# An antibody Fv against a bacterial DUF4248 protein

The surface this antibody covers on its target, a bacterial DUF4248 domain-containing protein, consists of helical segments and the loop at the C-terminus. It combines exposed aromatic side chains with acidic and basic ones.

Target sequence: MEDFINRSYTKKELGLMYFPESMPRTAVNHLMSWIRRCQPLWDELQEMGYEKTCKSFTPKQVKAIIDNLGEPGY

Starting Fv: VH: QVQLPESGPRLVKPSETLSLTCSVSGESVSNRRLFWTWIRQHPGKGLEWIGNIHYKEYTYYSPSLKTRLTISIDTSKNQFYLRLNSATAADTAVYYCARLVVGIGRRDSLVPGMDVWGQGTTVTVSS VL: DIVMTQSPLSLPVTPGEPASISCRSSQSSVHPDAPTFLDWYLQKPGQSPQLLIYLVSNRVSGVPDRFSGSGSGTYFTLKISRVEAEDVGVYYCMQDLQNLYTFGQGTKVEIK

Co-folded model of the target and the binder:
């Protein structure tokens, strides 16, 4: 229905967009598992300044995620 | 429609290099969502994963083969390749290439897994 | 190395009856909340393998609903509720763990 908006998202927001039926902690863990499975994506995020303690992804990090994993939703 | 025909010599002499090409049609190999995969099946046996490659040249190899194995990709020809050095009779098999989808984005309806396979090519290693 | 063990290796079935194939992994996921990357493939006689089930229990589009997958940890099952003649072939489970892929030995399903 709506185009995906490329902006900053929290890990919880983006995780729940990909896994809307999961609890927030589980959704974040699933999203991070998919990200780490994709080594090209994982390397891009680290080059863009990803740190484990961050609660949010920057707009550039979000674009890298959707380009490698596909857009969440329909 | 995506197709992945395998090609290369069907007979390889022991100690020589087994070399195969997978020619991808119907889509570009330059896709962030995809890894390009080699699998083989020995006569009368099951499937064995060999390795895969991303168009940015990230590679993953089966531990049992990695000392002899090189997988490479040529985006300008839309092909990826298998090279297995020091071939022995134990390398006789049907070789498949396959598309490995990563990610679960709902917009494009791709699902993770080896969703498109080539028809397979038989390689015999014998004097 | 991960070993995937399927049982049975040969499964003769009567059409219309259920079939069940098990797959046991020598190793489970490191993180209990992480998705389980476990697939099922079918290789029909004379054909290349085809993906049936991904992430333990999800059917690929076009796969009949008589196929179902389940399981967790190290033990997984593929069930066919009513076997049809077109279901013959060799079924493989496959686990992706840390970007290393391992197939089970295969289960040959055939009509008796």
């Amino acid at each position: 229905m709506e185009d995906f908006i490329n902006r900053s998202y929290t890990k919880k927001e983006l995780g729940l967009m990909y896994f809307p039926e999961s609890m927030p902690r589980t959704a974040v863990n699933h999203l991070m598992s998919w990200i780490r499975r994709c080594q090209p994506l994982w390397d891009e995020l680290q080059e863009m300044g990803y740190e484990k303690t961050c609660k949010s992804f920057t707009p550039k990090q979000v674009k890298a995620i959707i380009d490698n994993l596909g857009e969440p939703g329909y | 429609q995506v197709q992945l025909p395998e090609s290369g010599p069907r007979l390889v002499k022991p100690s020589e290099t087994l070399s195969l090409t997978c020619s991808v049609s119907g889509e570009s190999v330059s896709n962030r969502r995809l890894f390009w995969t080699w699998i083989r099946q020995h006569p009368g046996k099951g499937l064995e994963w060999i390795g895969n490659i991303h168009y940015k040249e990230y590679t993953y190899y089966s531990p049992s083969l990695k000392t002899r194995l090189t997988i490479s990709i040529d985006t300008s020809k839309n092909q990826f390749y298998l090279r297995l050095n020091s071939a022995t009779a134990a390398d006789t098999a049907v070789y498949y290439c396959a598309r490995l989808v990563v990610g679960i984005g709902r917009r494009d309806s791709l699902v993770p897994g080896m969703d498109v396979w080539g028809q397979g090519t038989t390689v015999t290693v014998s004097s | 190395d991960i070993v995937m063990t399927q049982s049975p290796l040969s499964l003769p079935v009567t059409p219309g009856e259920p079939a069940s194939i098990s797959c046991r992994s020598s190793q489970s996921s490191v993180h209990p909340d992480a998705p389980t990357f476990l697939d099922w493939y079918l290789q029909k006689p004379g054909q290349s393998p085809q993906l049936l089930i991904y992430l333990v229990s999800n059917r690929v589009s076009g796969v009949p609903d008589r196929f179902s997958g389940s399981g967790s940890g190290t033990y997984f099952t593929l069930k066919i509720s009513r076997v049809e003649a077109e279901d013959v072939g060799v079924y493989y489970c496959m686990q992706d763990l840390q970007n290393l892929y391992t197939f089970g030995q295969g289960t040959k399903v055939e009509i008796k």

Numbering runs sequentially along each chain and follows no antibody scheme. The structures and binding outcomes are all computational estimates, and none has been measured.

At the outset, heavy CDR-H3 reaches the target's F19 and W34 and hydrogen-bonds to its backbone at L69 and E71. CDR-H1 lies over target D67 to G70, CDR-H2 covers Q39, P40, D43 and E44, and the light chain spans R25 to R37. Each variant is compared with the template, meaning the best design so far.

## The helical face around target W34

Heavy P112F appears detrimental to predicted binding. This CDR-H3 proline rests against target W34, and phenylalanine keeps that contact while also reaching R37. Contacts shift elsewhere, and light D33 loses its salt bridge to target R25. The larger ring may crowd the site, or the loop may depend on proline's rigidity.

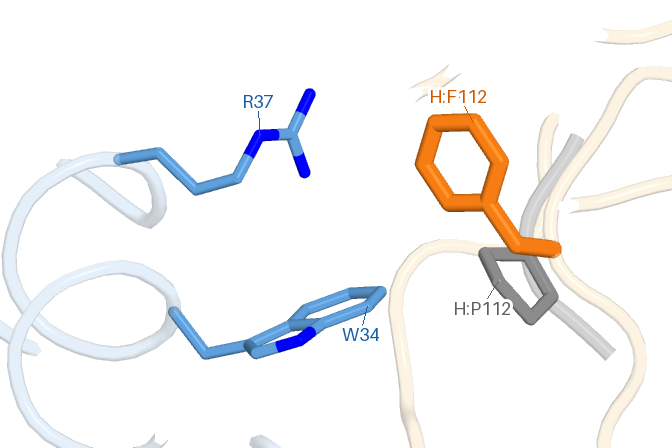
Heavy P112F beside target W34 and R37, with the old side chain in gray, the new one in orange and target residues in blue. Dashes in these pictures mark polar contacts in a single prediction; the description keeps to bonds found in a majority of the models.

According to the prediction, the light D33Y variant binds better than the template. In CDR-L1, the aspartate forms a salt bridge with target R25 and hydrogen-bonds to N29. Tyrosine gives these up and lies along T26, N29 and H30, with backbone hydrogen bonding to H30 and S33. An exposed salt bridge may be worth little here, given the cost of stripping water from its charges. This variant becomes the template.

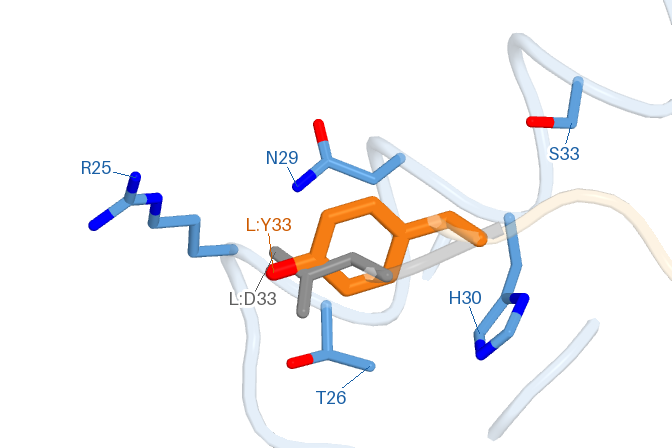
Light D33Y with target R25, T26, N29, H30 and S33.

## CDR-H3 and the flanking contacts

The binder with heavy G105L should bind less avidly than the template. The glycine pairs its backbone with that of target L69. Leucine preserves the bond and adds contact with Y18, F19, W34 and L69, but heavy R33 loses its packing on L69 and G70, and heavy K56 its salt bridge to E44. A side chain here probably fits only by displacing other parts of the interface.

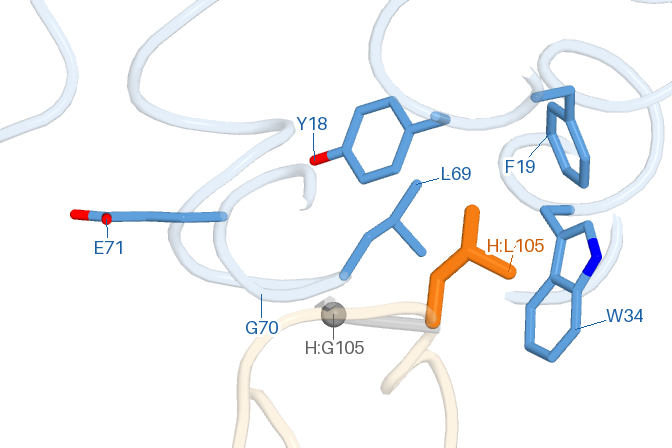
Heavy G105L with target Y18, F19, W34 and L69 to E71.

Set against the template, heavy R107Y comes out far worse in the prediction. This CDR-H3 arginine hydrogen-bonds to the backbone of target E2 and lies along E71, P72 and G73, whereas tyrosine contacts only G70 and E71. A long, positive side chain plausibly suits the spot where the target's acidic N-terminus approaches E71.

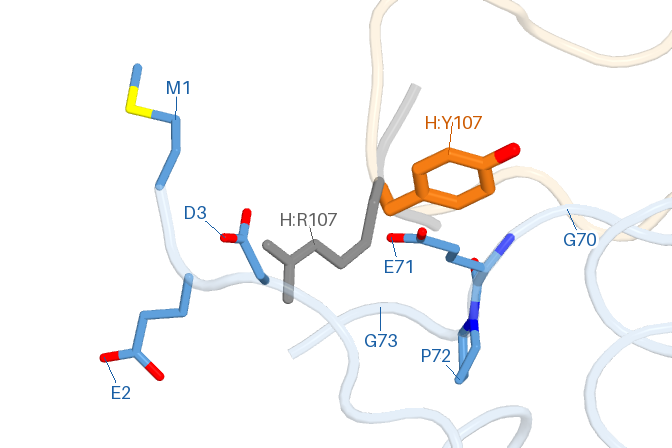
Heavy R107Y with target M1 to D3 and G70 to G73.

Light D96Y looks harmful to modelled binding. The CDR-L3 aspartate forms a salt bridge with target R37, and tyrosine merely packs against that arginine. The same exchange helped at light 33, but here the charge pair seems to be worth more than an aromatic contact.

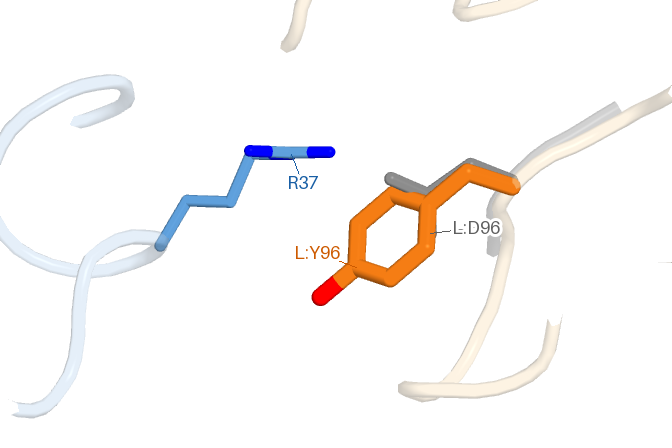
Light D96Y beside target R37.

The prediction has heavy R33Q binding more weakly than the template. Arginine extends from CDR-H1 across target D67, N68, L69 and G70, while glutamine touches only N68. The shorter, neutral side chain leaves much of this stretch uncovered, which may contribute to the loss.

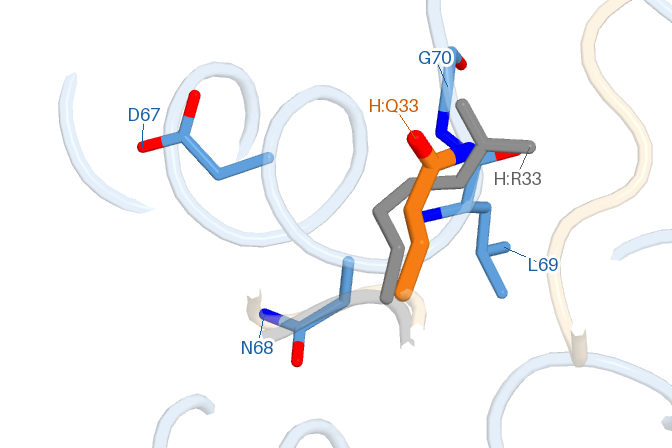
Heavy R33Q with target D67 to G70.

With heavy R106S/light Y33D, the binder is expected to hold the target less tightly than the template does. Serine keeps the backbone bond from heavy 106 to target E71 and hydrogen-bonds to the G73 backbone, but lacks arginine's packing on P20 and G73. The restored light aspartate hydrogen-bonds to N29 and drops the packing on T26 and H30. Both substitutions reduce coverage, and the loss cannot be assigned to either alone.

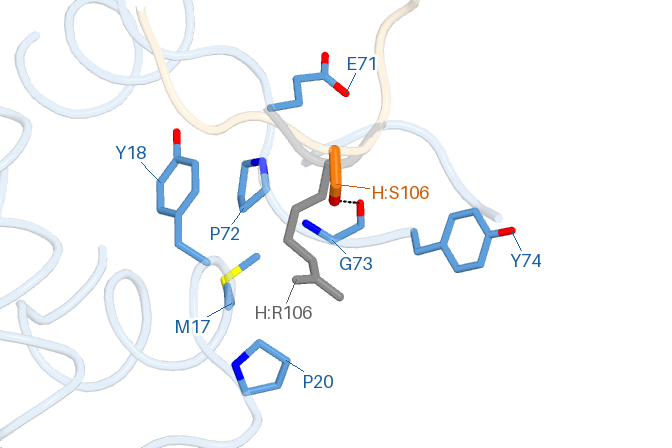
Heavy R106S with target M17, Y18, P20 and E71 to Y74.

Heavy V102N ranks above the template in predicted binding. The CDR-H3 valine only grazes target N68, and asparagine makes similarly faint contact with W34, R37, C38, N68 and L69. An amide may suit these partly polar surroundings, though such light contacts do not really explain the gain. The substitution joins the template.

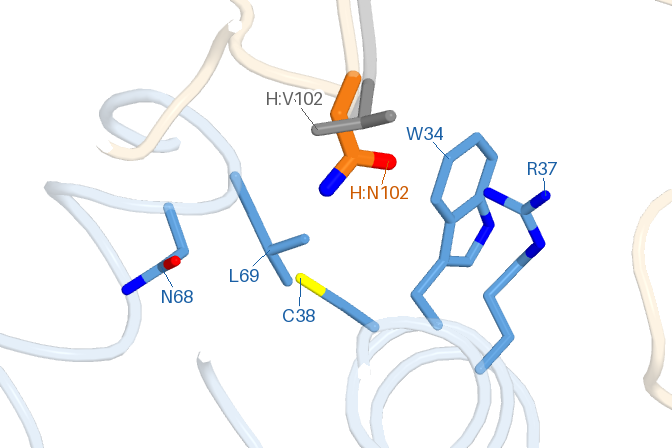
Heavy V102N with target W34, R37, C38, N68 and L69.

Heavy Y58Q appears strongly detrimental in the model. The CDR-H2 tyrosine lies over target Q39, P40 and D43 and hydrogen-bonds to D43. Glutamine stays on Q39 and P40 but loses D43 altogether. Tyrosine probably succeeds by doing two jobs, offering a flat ring to the proline and a hydroxyl to the carboxylate.

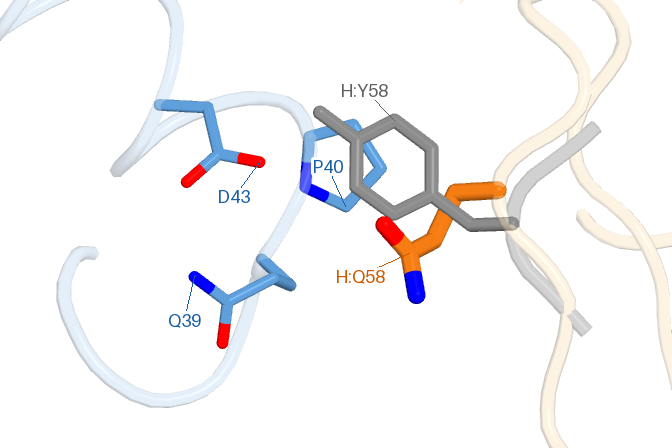
Heavy Y58Q with target Q39, P40 and D43.

According to the prediction, the heavy G105E variant binds far worse than the template. Glycine's backbone bond to target L69 disappears, and glutamate finds no stable partner. The neighbouring backbone bond from heavy R106 to E71 goes too. Together with the leucine result, this suggests there is little room for a side chain, and a negative charge near E71 may compound the problem.

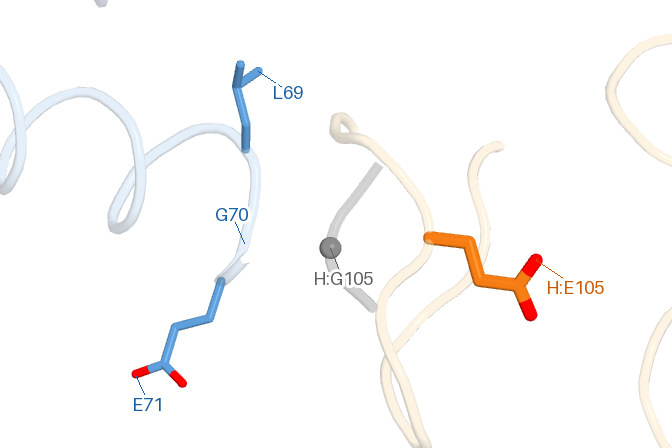
Heavy G105E with target L69, G70 and E71.

## CDR-H1, CDR-L1 and the CDR-H3 tip

The binder with heavy R32N/light Y33D should bind about as avidly as the template. In CDR-H1, asparagine retains contact with target D67 and N68 but loses arginine's salt bridges to E44 and D67. The light aspartate again trades packing on T26 and H30 for a hydrogen bond to N29. Either both substitutions matter little in this background or their effects cancel. Neither is kept.

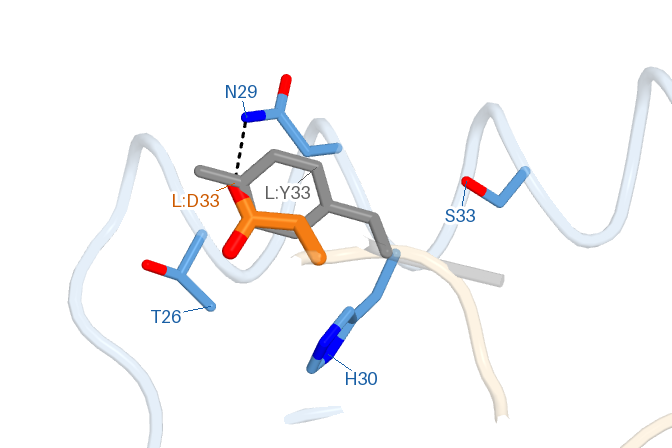
Light Y33D with target T26, N29, H30 and S33.

Relative to the template, heavy R32S/I104P is predicted to bind better. Serine stays against target D67 and N68 without the salt bridges to E44 and D67. In CDR-H3, proline keeps isoleucine's packing on Y18, F19 and W34 and adds L69, although the backbone hydrogen bond to L69 is lost. Heavy R33 gains a backbone bond to D67. Proline may stiffen the loop in a useful shape, but no variant separates the two substitutions. Both pass into the template.

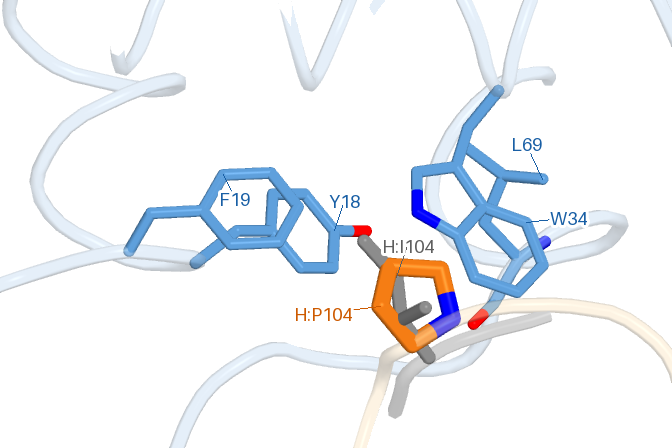
Heavy I104P with target Y18, F19, W34 and L69.

Light Y33Q appears inconsequential for predicted binding. Tyrosine covers target T26, N29 and H30, whereas glutamine touches only N29 and hydrogen-bonds to it. Light P35 picks up contact with H30, and heavy N102 a hydrogen bond to R37, which may compensate. The template keeps tyrosine.

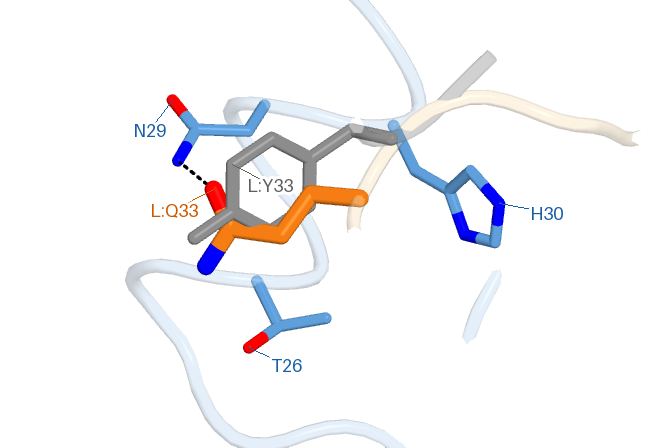
Light Y33Q with target T26, N29 and H30.

The prediction finds little difference between light P35A and the template. Proline and alanine both sit against target W34 from CDR-L1. A small nonpolar group seems sufficient, with no evident need for proline's hold on the backbone. The proline stays.

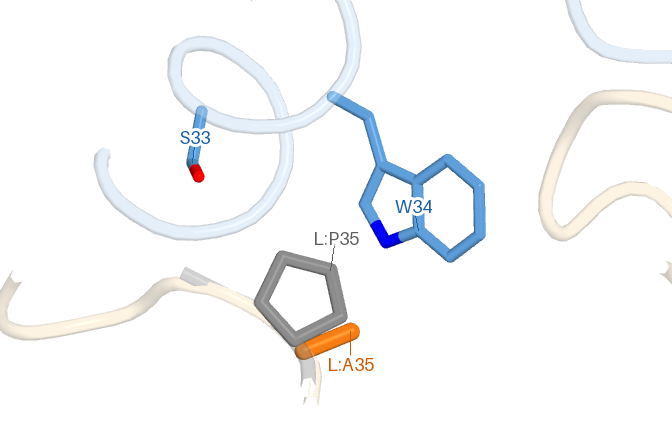
Light P35A with target S33 and W34.

The heavy R33Y binder is expected to bind much less avidly than the template. Like arginine, tyrosine makes the backbone bond to target D67 and packs on N68, L69 and G70. The losses lie in CDR-H3, where heavy N102 exchanges its hydrogen bond to the N68 backbone for one to R37, and heavy R107 loses its bonds to the backbones of E2 and E71. Coverage alone is evidently not enough. As glutamine also fares worse, arginine's charge and flexible reach may both matter.

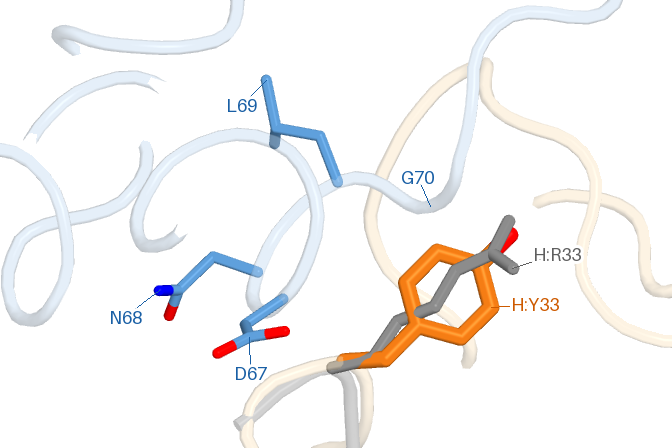
Heavy R33Y with target D67 to G70.

Against the template, heavy R106Y comes out about even in predicted binding. Arginine's only steady contact is now its backbone bond to target E71. Tyrosine keeps this, packs on Y18, P72 and G73, and hydrogen-bonds to the backbones of M17 and G73. Meanwhile light N99 loses its hydrogen bonds to R37, perhaps offsetting the gains. The arginine is retained.

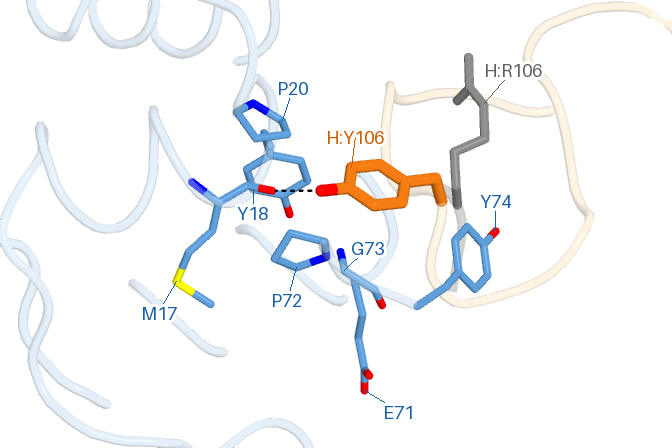
Heavy R106Y with target M17, Y18, P20 and E71 to Y74.

Light Y33H looks neutral for modelled binding. Histidine gives up tyrosine's packing on target T26 and H30 but stays on N29, hydrogen-bonds to it, and makes a backbone hydrogen bond with S33. Polar contacts seem able to stand in for the broader ring, and the template is unchanged.

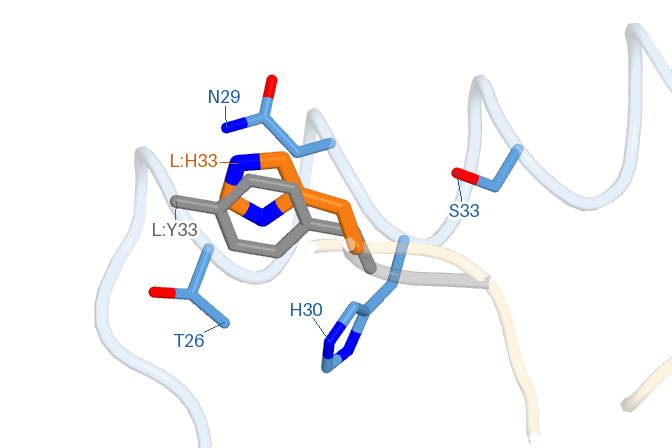
Light Y33H with target T26, N29, H30 and S33.

According to the prediction, light Y33M binds much as the template does. Methionine packs on target N29 and makes a backbone hydrogen bond with H30, without tyrosine's reach to T26. Every residue tried here touches N29, and in this background neither a ring nor a polar side chain seems necessary. Tyrosine remains.

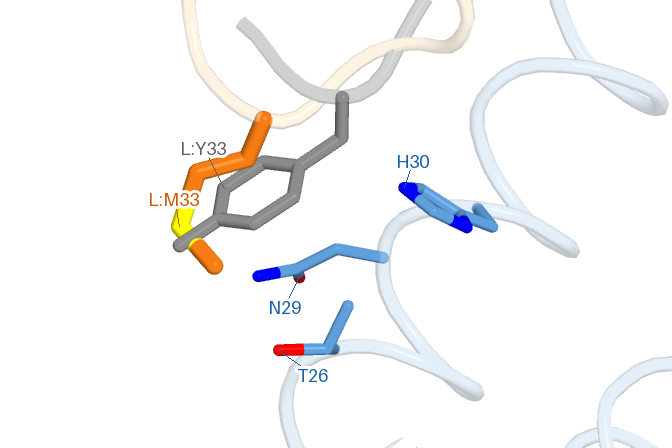
Light Y33M with target T26, N29 and H30.

## The whole interface

The best design carries heavy R32S/V102N/I104P and light D33Y. It is predicted to bind far better than the starting Fv, and its interface is modelled with confidence.

Final Fv: VH: QVQLPESGPRLVKPSETLSLTCSVSGESVSNSRLFWTWIRQHPGKGLEWIGNIHYKEYTYYSPSLKTRLTISIDTSKNQFYLRLNSATAADTAVYYCARLVNGPGRRDSLVPGMDVWGQGTTVTVSS VL: DIVMTQSPLSLPVTPGEPASISCRSSQSSVHPYAPTFLDWYLQKPGQSPQLLIYLVSNRVSGVPDRFSGSGSGTYFTLKISRVEAEDVGVYYCMQDLQNLYTFGQGTKVEIK

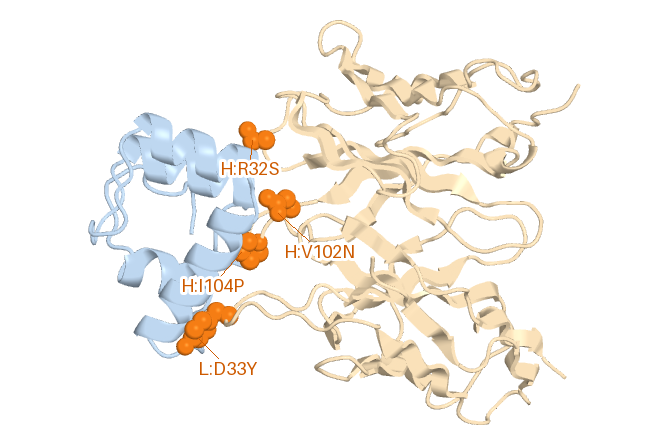
The final complex, with the target in pale blue, the binder in pale orange and the side chains that differ from the start as orange spheres.

The predictions favor a CDR-H3 that pairs closely with the target's backbone at L69 and E71, with glycine at heavy 105. Beside it, heavy P104, introduced together with S32, covers the hydrophobic patch of target Y18, F19, W34 and L69. Asparagine is preferred to valine at heavy 102, where it hydrogen-bonds to the N68 backbone in the final model, and proline to phenylalanine at heavy 112.

Around this centre, they favor arginine at heavy 107 for target E71 and the acidic N-terminus, arginine at heavy 33 along D67 to G70, tyrosine at heavy 58 for P40 and D43, and aspartate at light 96 for R37. There is more freedom at light 33, where glutamine, histidine and methionine all match the tyrosine that improved on the original aspartate. Light 35 accepts alanine and heavy 106 accepts tyrosine, and the salt bridges from heavy 32 appear dispensable.

The predictions argue against adding bulk or negative charge at heavy 105, shortening heavy 58, or replacing the charged residues at heavy 33, heavy 107 and light 96 with aromatic rings. On this surface, extra packing is a poor guide to predicted binding when it disturbs neighbouring contacts.